Mutating a minibinder against a cupin domain-containing protein

The target is a cupin domain-containing protein from the Patescibacteria group.

Target sequence: MDILNITKEKGEKFKILAGTDRSQIGVMTIGPGEDSGPKEVHDGDQVIYVIEGEADVEFEGEHAALHEGEALIIPAGADHSIKNNGIETLFFLTFYAPPAY

Starting binder sequence: GAEREAQQLSWAFQYELNKAIAEDVEIYHSLSPEDRERYLARAAVFFAEFREAFREALSEIDISPEFRERIKKRFDRRMDIQIAAFAEWLEQ

Modelled complex:
């Protein structure tokens, strides 16, 4: 059993922390005015959970603000992108089921 | 470790693919019908070459054959999904 210290992993834009054949945990750190990358689609579910800052999530043409402590499930097949439109660092946990990377 | 390096490589390649696709959708919609046909004919070659480039880069990382196959399968699946999305976005 390997316990993860998620908050110690802040820094790199994208980092895979752990996974099994069925699930995978990573984190993203996104600076002010930056984004997670271009619009993409996965064939599995992706859960994001905001640890610090605020995420502007575009989800099939709709926008939502995700604040600290809030989570969103991006279901398989949904095109999405994540932006940091704020002035503070955005740090969030990302979870893939099944593993994406 | 090497396994994490392979996963990071896979993410980096997916990032670049997504960027190229987003740029291509934008360009495609600005083209004439005949230029669009030429552009599409080129896309399949690009995707095949991109997939091979990932395989080559991944081959340089010292990981088990089992883990290498797992990463290849995940990348291929994600790439296939993104290519299907690209085709749909072109029709908008």
């Amino acid at each position: 059993m390997d316990i993860l210290n998620i908050t110690k992993e802040k820094g790199e834009k994208f980092k895979i922390l752990a996974g099994t054949d069925r699930s995978q945990i990573g984190v993203m750190t996104i600076g002010p005015g930056e984004d997670s990358g271009p619009k993409e689609v996965h064939d599995g579910d992706q859960v994001i959970y905001v640890i610090e800052g605020e995420a502007d999530v575009e989800f099939e043409g709709e926008h939502a603000a995700l604040h600290e402590g809030e989570a969103l499930i991006i279901p398989a097949g949904a095109d999405h992108s994540i932006k940091n439109n704020g002035i503070e660092t955005l740090f969030f946990l990302t979870f893939y089921a099944p593993p994406a990377y | 470790g090497a396994e994490r390096e392979a996963q990071q490589l896979s993410w980096a390649f997916q990032y670049e693919l997504n960027k190229a696709i987003a740029e291509d959708v934008e360009i495609y919609h600005s083209l004439s019908p005949e230029d669009r046909e030429r552009y599409l004919a080129r896309a399949a070659v690009f995707f095949a070459e991109f997939r091979e480039a990932f395989r080559e880069a991944l081959s340089e990382i010292d990981i088990s054959p089992e883990f290498r196959e797992r990463i290849k399968k995940r990348f291929d699946r994600r790439m296939d999904i993104q290519i299907a999305a690209f085709a749909e976005w072109l029709e908008q």

All structures here are computed, and each outcome reflects a predicted interface, not a measured affinity.

In round 1, what does R74E/W89F do to the starting binder? It is predicted to be highly damaging, leaving no reliable binding mode. Both positions lie in the binder's helix 3. R74 rests against target P99, A100 and Y101 and hydrogen-bonds to the Y101 backbone, while W89 lies against target K39, V41 and D79 and hydrogen-bonds to D79. Neither glutamate nor phenylalanine has a side-chain donor to replace these bonds, so either mutation could be responsible.

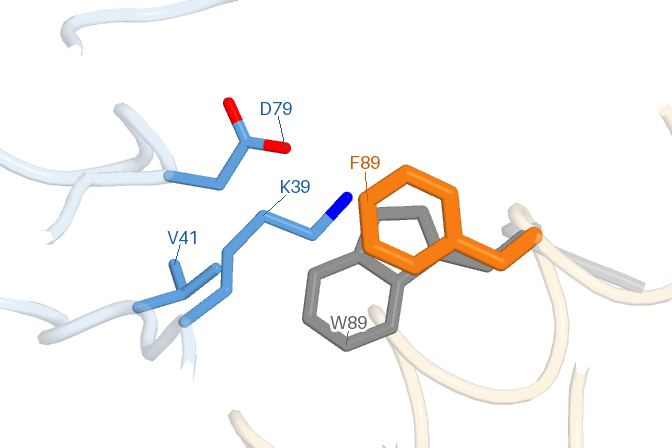
W89F on the earlier pose near target K39, V41 and D79, with the old side chain gray, the new one orange and target residues blue. Each close-up shows one of several predicted models, with close polar atoms joined by dashes; the discussion ignores those that don't recur across predictions.

Round 2 returns to the starting binder: how does R4D/K19D/Q82I fare? The trio is predicted to be severely damaging, and the model cannot place the binder with confidence. In helix 1, R4 sits near the like charge of target K15, and K19 grazes target P38. Binder Q82 hydrogen-bonds to the backbone of target K39 and V41. Isoleucine cannot do that, which may outweigh any relief of repulsion at position 4.

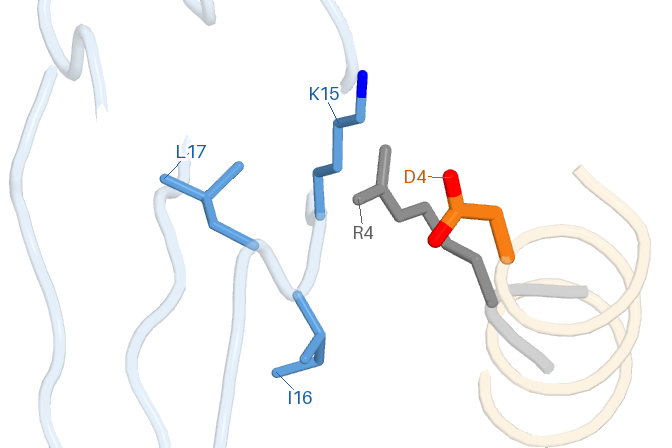
R4D beside target K15, I16 and L17.

What about Y15M/N18R in round 3? This pair is predicted to be very damaging, with no dependable complex. Binder Y15 covers G37 and P38 in a target loop, and binder N18 touches P38 and hydrogen-bonds to target E40. Methionine gives up a flat ring suited to lying against proline, and arginine may be too long here despite its attraction to glutamate.

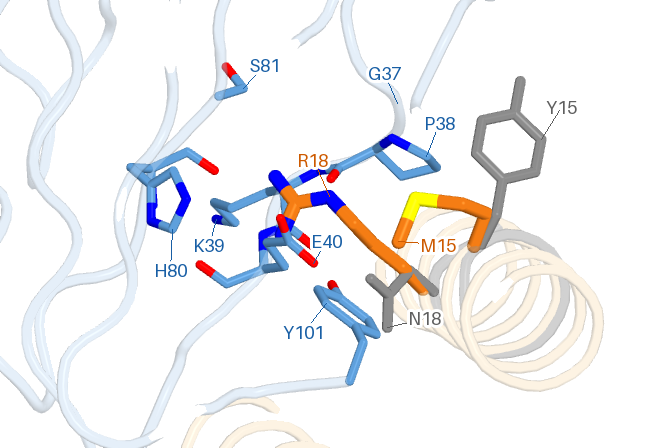
Y15M/N18R on the earlier pose, near target G37, P38, K39 and E40.

How does N18Y/Q82E/W89E compare in round 4? It too is predicted to be strongly damaging, and its placement is uncertain. Tyrosine adds bulk where binder N18 meets target P38 and E40. Glutamate at 82 cannot donate hydrogen bonds to the target backbone as glutamine can, and the two new acids would face target E40 and D79. Charge repulsion is a plausible contributor.

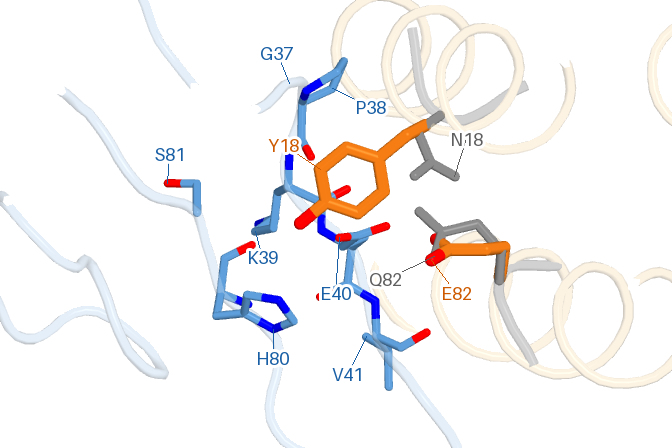
N18Y/Q82E on the earlier pose, along target G37 to V41.

Round 5 tries W11E/N18D, and with what result? The mutations are predicted to be heavily damaging; no convincing arrangement emerges. Binder W11 spreads its rings across target K13, F14 and Y101, a largely aromatic patch that glutamate would cover poorly. Aspartate at 18 trades the partner of target E40 for a like charge. The starting binder remains the running best.

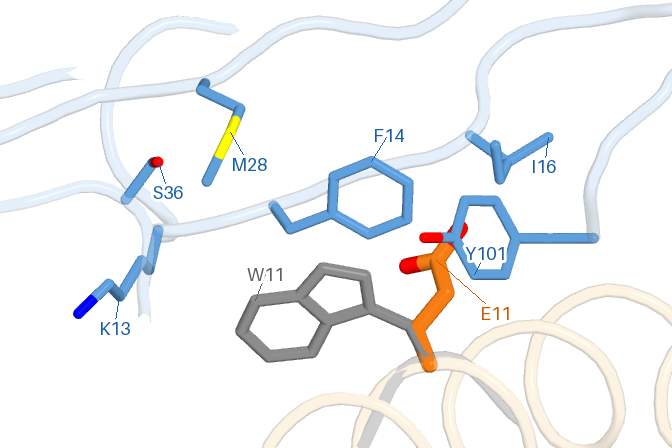
W11E on the earlier pose, among target K13, F14, I16 and Y101.

What follows from K19L/I81V in round 6? The pair is predicted to be advantageous and becomes the running best. Where binder K19 only brushed target P38, leucine settles against it. The smaller V81 keeps isoleucine's contacts with target V41 and D43 and adds H42, while binder A85 now reaches V41. A closer nonpolar fit probably helps, although the credit cannot be divided between the mutations.

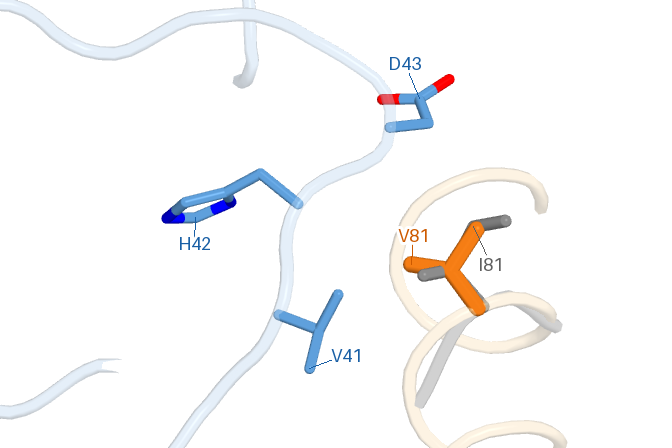
I81V beside target V41, H42 and D43.

In round 7, how does Q7M/N18D affect the new running best? It is predicted to be very damaging, with the binder's position left unresolved. Binder Q7 lies against target I16 and Y101 and hydrogen-bonds to the Y101 backbone. Methionine would lose that bond but suits such nonpolar neighbors, so suspicion falls more on D18 facing the acidic target E40.

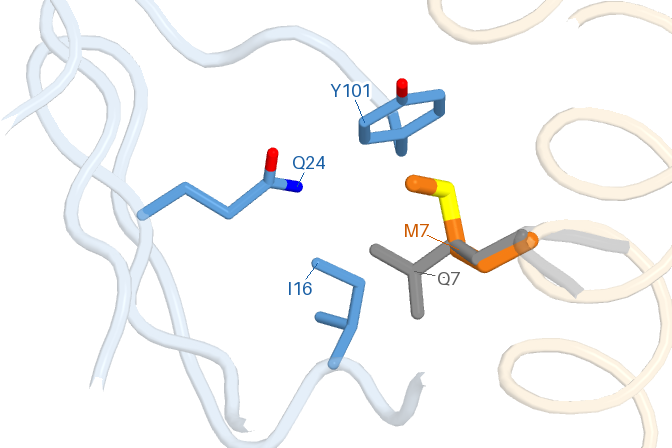
Q7M on the earlier pose, near target I16, Q24 and Y101.

What does Q7E/R70K bring in round 8? Predicted to be advantageous, it is carried forward. Binder E7 stays against target I16 and Y101 but exchanges the backbone hydrogen bond for one to target Q24. Binder K70 forms a salt bridge with target D21, which arginine scarcely reached. Elsewhere, binder R4 and R78 gain packing against target I16 and H42 respectively, while binder R74 loses it with Y101 and W89 with V41. The new polar pairings may together outweigh those losses.

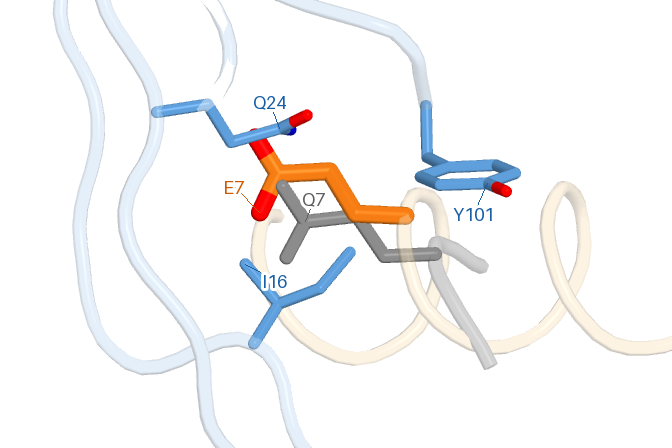
Q7E with target I16, Q24 and Y101.

What happens with R74M alone in round 9? This single mutation is predicted to be severely damaging, and no trustworthy complex remains. Binder R74 touches target P99 and hydrogen-bonds to the backbone of Y101, the last residue of the target chain shown. Methionine offers a long nonpolar chain but neither a donor nor a positive charge, which suggests that arginine's polar tip is what matters.

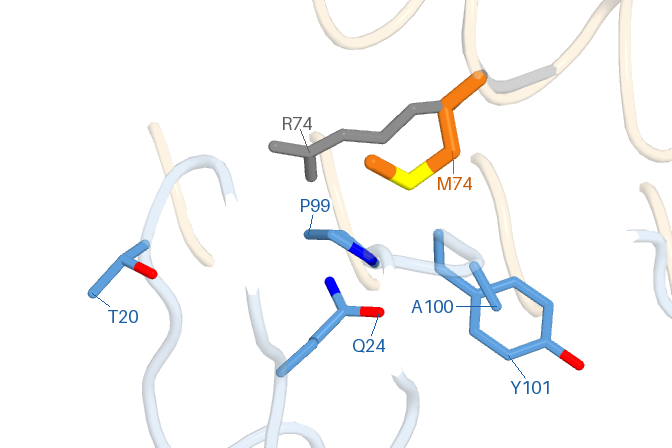
R74M on the earlier pose, near target P99, A100 and Y101.

How does N18Q/R74N turn out in round 10? It is predicted to be strongly damaging. Binder Q18 preserves the contact with target P38 and the hydrogen bond to E40, and binder A22 gains contact with P38. The short N74, however, only skims target P99, A100 and Y101 and loses the backbone bond. Hydrogen bonds from binder E7 to target Q24 and from binder Q82 to the target K39 backbone also disappear. Given round 9, position 74 is the likelier cause, apparently needing reach as well as polarity.

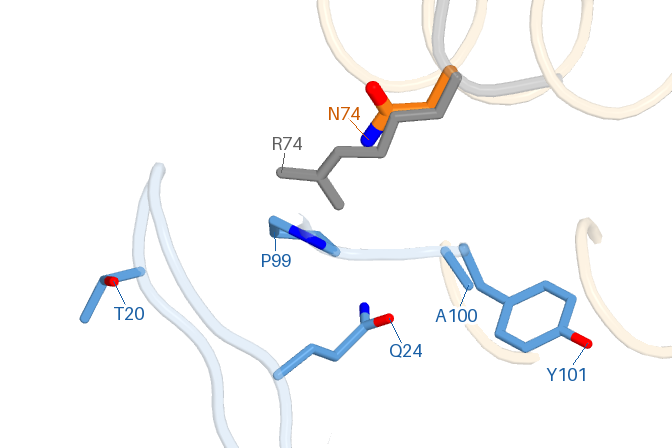
R74N near target P99, A100 and Y101.

Round 11 makes the mutation R78G: what is its effect? It is predicted to be advantageous, giving a new running best. Binder R78 had a salt bridge with target E40, hydrogen bonds to H42 and Y101, and packing against H42, A100 and Y101. Glycine makes no lasting contact, but binder R74 regains its packing against Y101 and binder V81 gains contact with H42. Lost bonds and glycine's poor helix propensity would ordinarily argue against this change. Perhaps the bulky arginine kept helix 3 from seating well, though the contacts do not establish that.

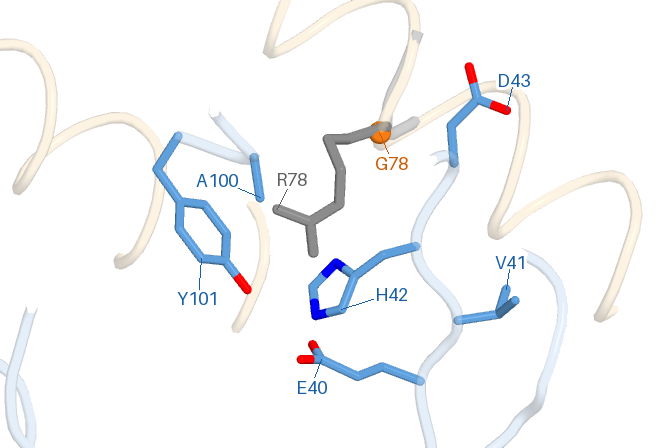
R78G near target E40, H42, A100 and Y101.

What comes of Y15I/R77E in round 12? These mutations are predicted to be highly damaging, and the binder finds no clear seat. Binder Y15 now hydrogen-bonds to target K13 as well as covering G37 and P38, and isoleucine has neither its hydroxyl nor its ring. Binder R77 forms a salt bridge with target D43, which glutamate would presumably turn into repulsion.

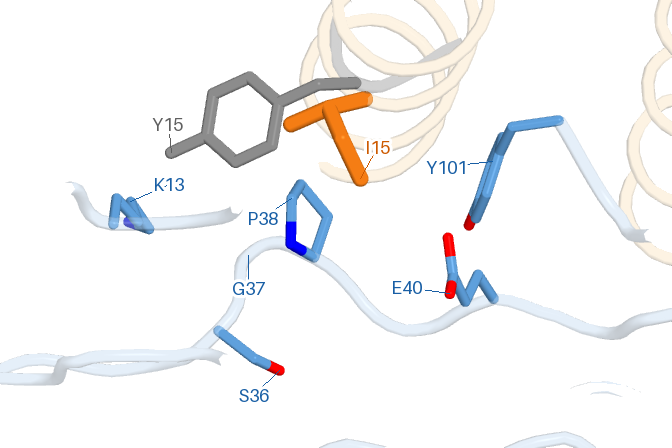
Y15I on the earlier pose, near target K13, G37 and P38.

And Q14L/K70H/I71L in round 13? The combination is predicted to be very damaging, yielding no credible docking. Binder Q14 leans on target Y101, and binder I71 lies at that residue's fringe. Histidine at 70 is shorter than lysine and mostly neutral, so it would probably forfeit the salt bridge to target D21. Yet the starting binder also lacked that bridge, and the contacts do not explain so large a loss.

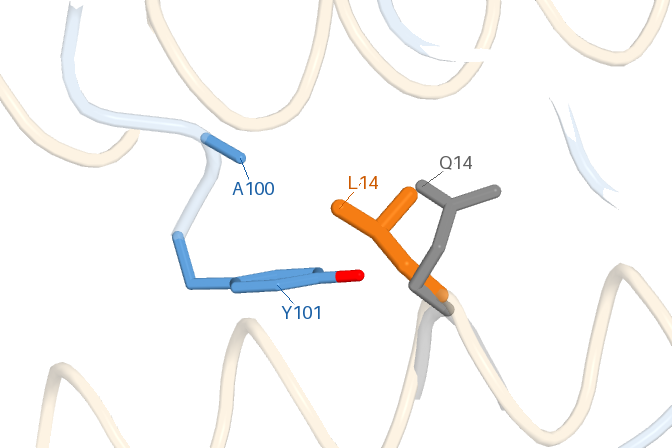
Q14L on the earlier pose, beside target A100 and Y101.

How does E7Q/N18D do in round 14? It is predicted to be heavily damaging, again without a settled binding mode. Binder E7 contacts target I16 and Y101 and hydrogen-bonds to Q24, but glutamine is similar in shape and occupied this position in the starting binder. N18D has now accompanied a large loss in several combinations, pointing to repulsion from target E40, though it has not been tested alone.

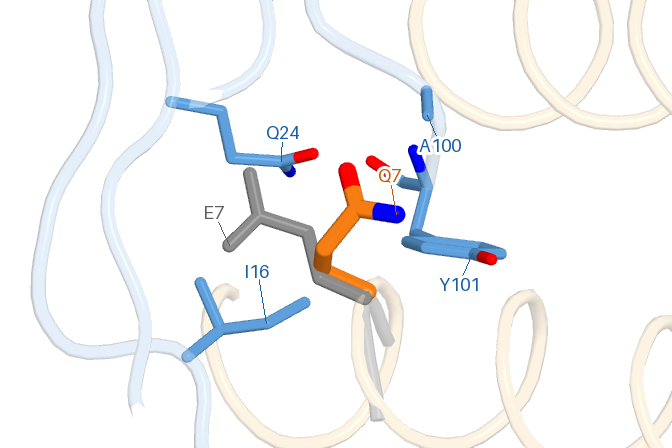
E7Q on the earlier pose, near target I16, Q24 and Y101.

In round 15, what is the effect of V81N/W89Y? The pair is predicted to be severely damaging, and the complex becomes uncertain. Asparagine puts a polar amide where binder V81 nestles against target V41, H42 and D43. Tyrosine retains a ring and a donor, but their geometry may not reproduce the fit of binder W89 against target K39 or its hydrogen bond to D79.

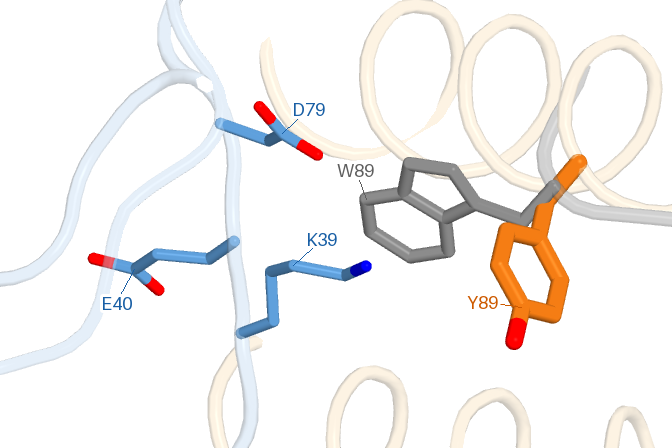
W89Y on the earlier pose, near target K39, E40 and D79.

Where does K70L/R77N/V81T lead in round 16? It is predicted to be strongly damaging, with no well-defined placement. Neutral residues cannot keep the salt bridges from binder K70 to target D21 and from binder R77 to target D43. Threonine matches valine's shape but brings a hydroxyl to the patch at target V41. Any of these could contribute, and the round 11 design stays the running best.

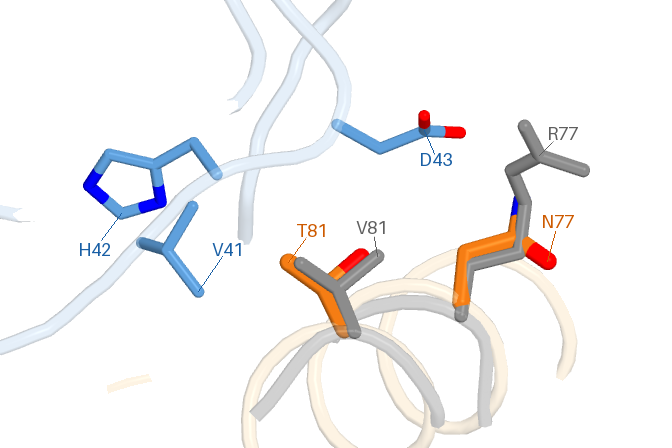
R77N/V81T on the earlier pose, beside target V41, H42 and D43.

What does E7M/A12E/E88R do in round 17? It is predicted to be advantageous and is kept. Binder M7 holds on to target I16 and Y101 without the hydrogen bond to Q24, and position 12 stays out of steady contact. Binder E88 had no stable partner, whereas R88 forms a salt bridge with target D79; binder R4 loses contact with target A18. The new charge pairing is a plausible source of the gain, though it is not isolated. That methionine fits here also strengthens the case against N18D in round 7.

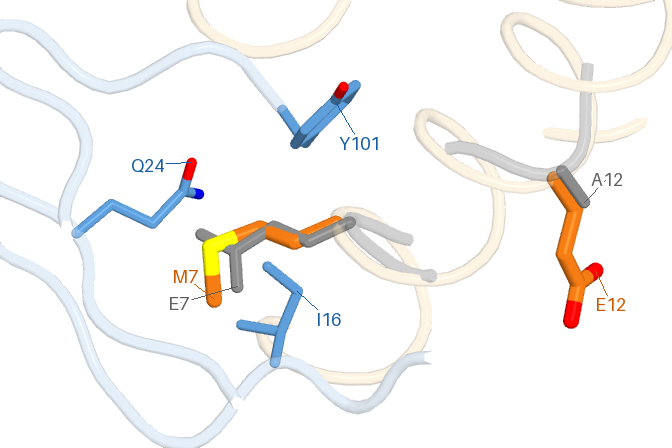
E7M/A12E with target I16, Q24 and Y101.

This design is the overall best, carrying Q7M/A12E/K19L/R70K/R78G/I81V/E88R relative to the start. Its interface is confidently modelled, and the combined changes are predicted to be highly advantageous.

Final binder sequence: GAEREAMQLSWEFQYELNLAIAEDVEIYHSLSPEDRERYLARAAVFFAEFREAFREALSEIDISPEFREKIKKRFDRGMDVQIAAFARWLEQ

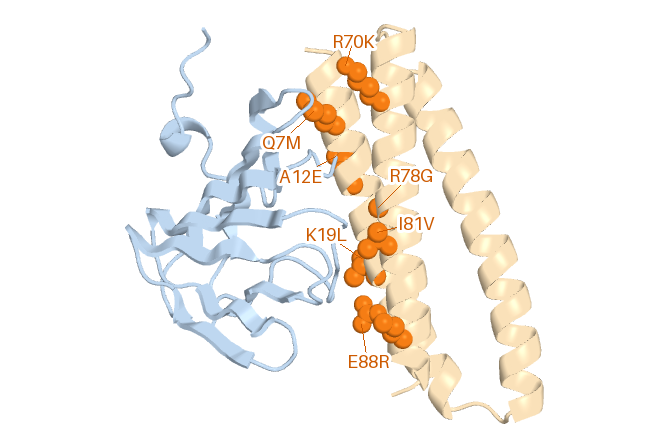
The final complex, with the target pale blue, the binder pale orange and side chains that differ from the start as orange spheres.

On the binder's helix 1, the predictions favor broad packing surfaces: W11 against target F14 and Y101, Y15 and L19 against P38, and methionine or glutamate at 7 against I16 and Y101. Binder Q8 hydrogen-bonds to the target's strand backbone, and the neutral amide of N18 pairs with target E40.

On helix 3, they favor arginine at 74 reaching the target Y101 backbone, glycine over arginine at 78, and a compact nonpolar side chain at 81. Binder Q82 supplies hydrogen bonds to the backbone of target K39 and V41, and W89 supplies a large ring and a donor for target D79. Positive side chains at binder 70, 77 and 88 complement target D21, D43 and D79.

The predictions argue against replacing R74, putting acids opposite target E40, D43 or D79, making position 81 polar, or giving up the rings of W11, Y15 and W89. Only the preferences at 74 and 78 rest on single mutations; the others are inferred from combined changes and modelled contacts.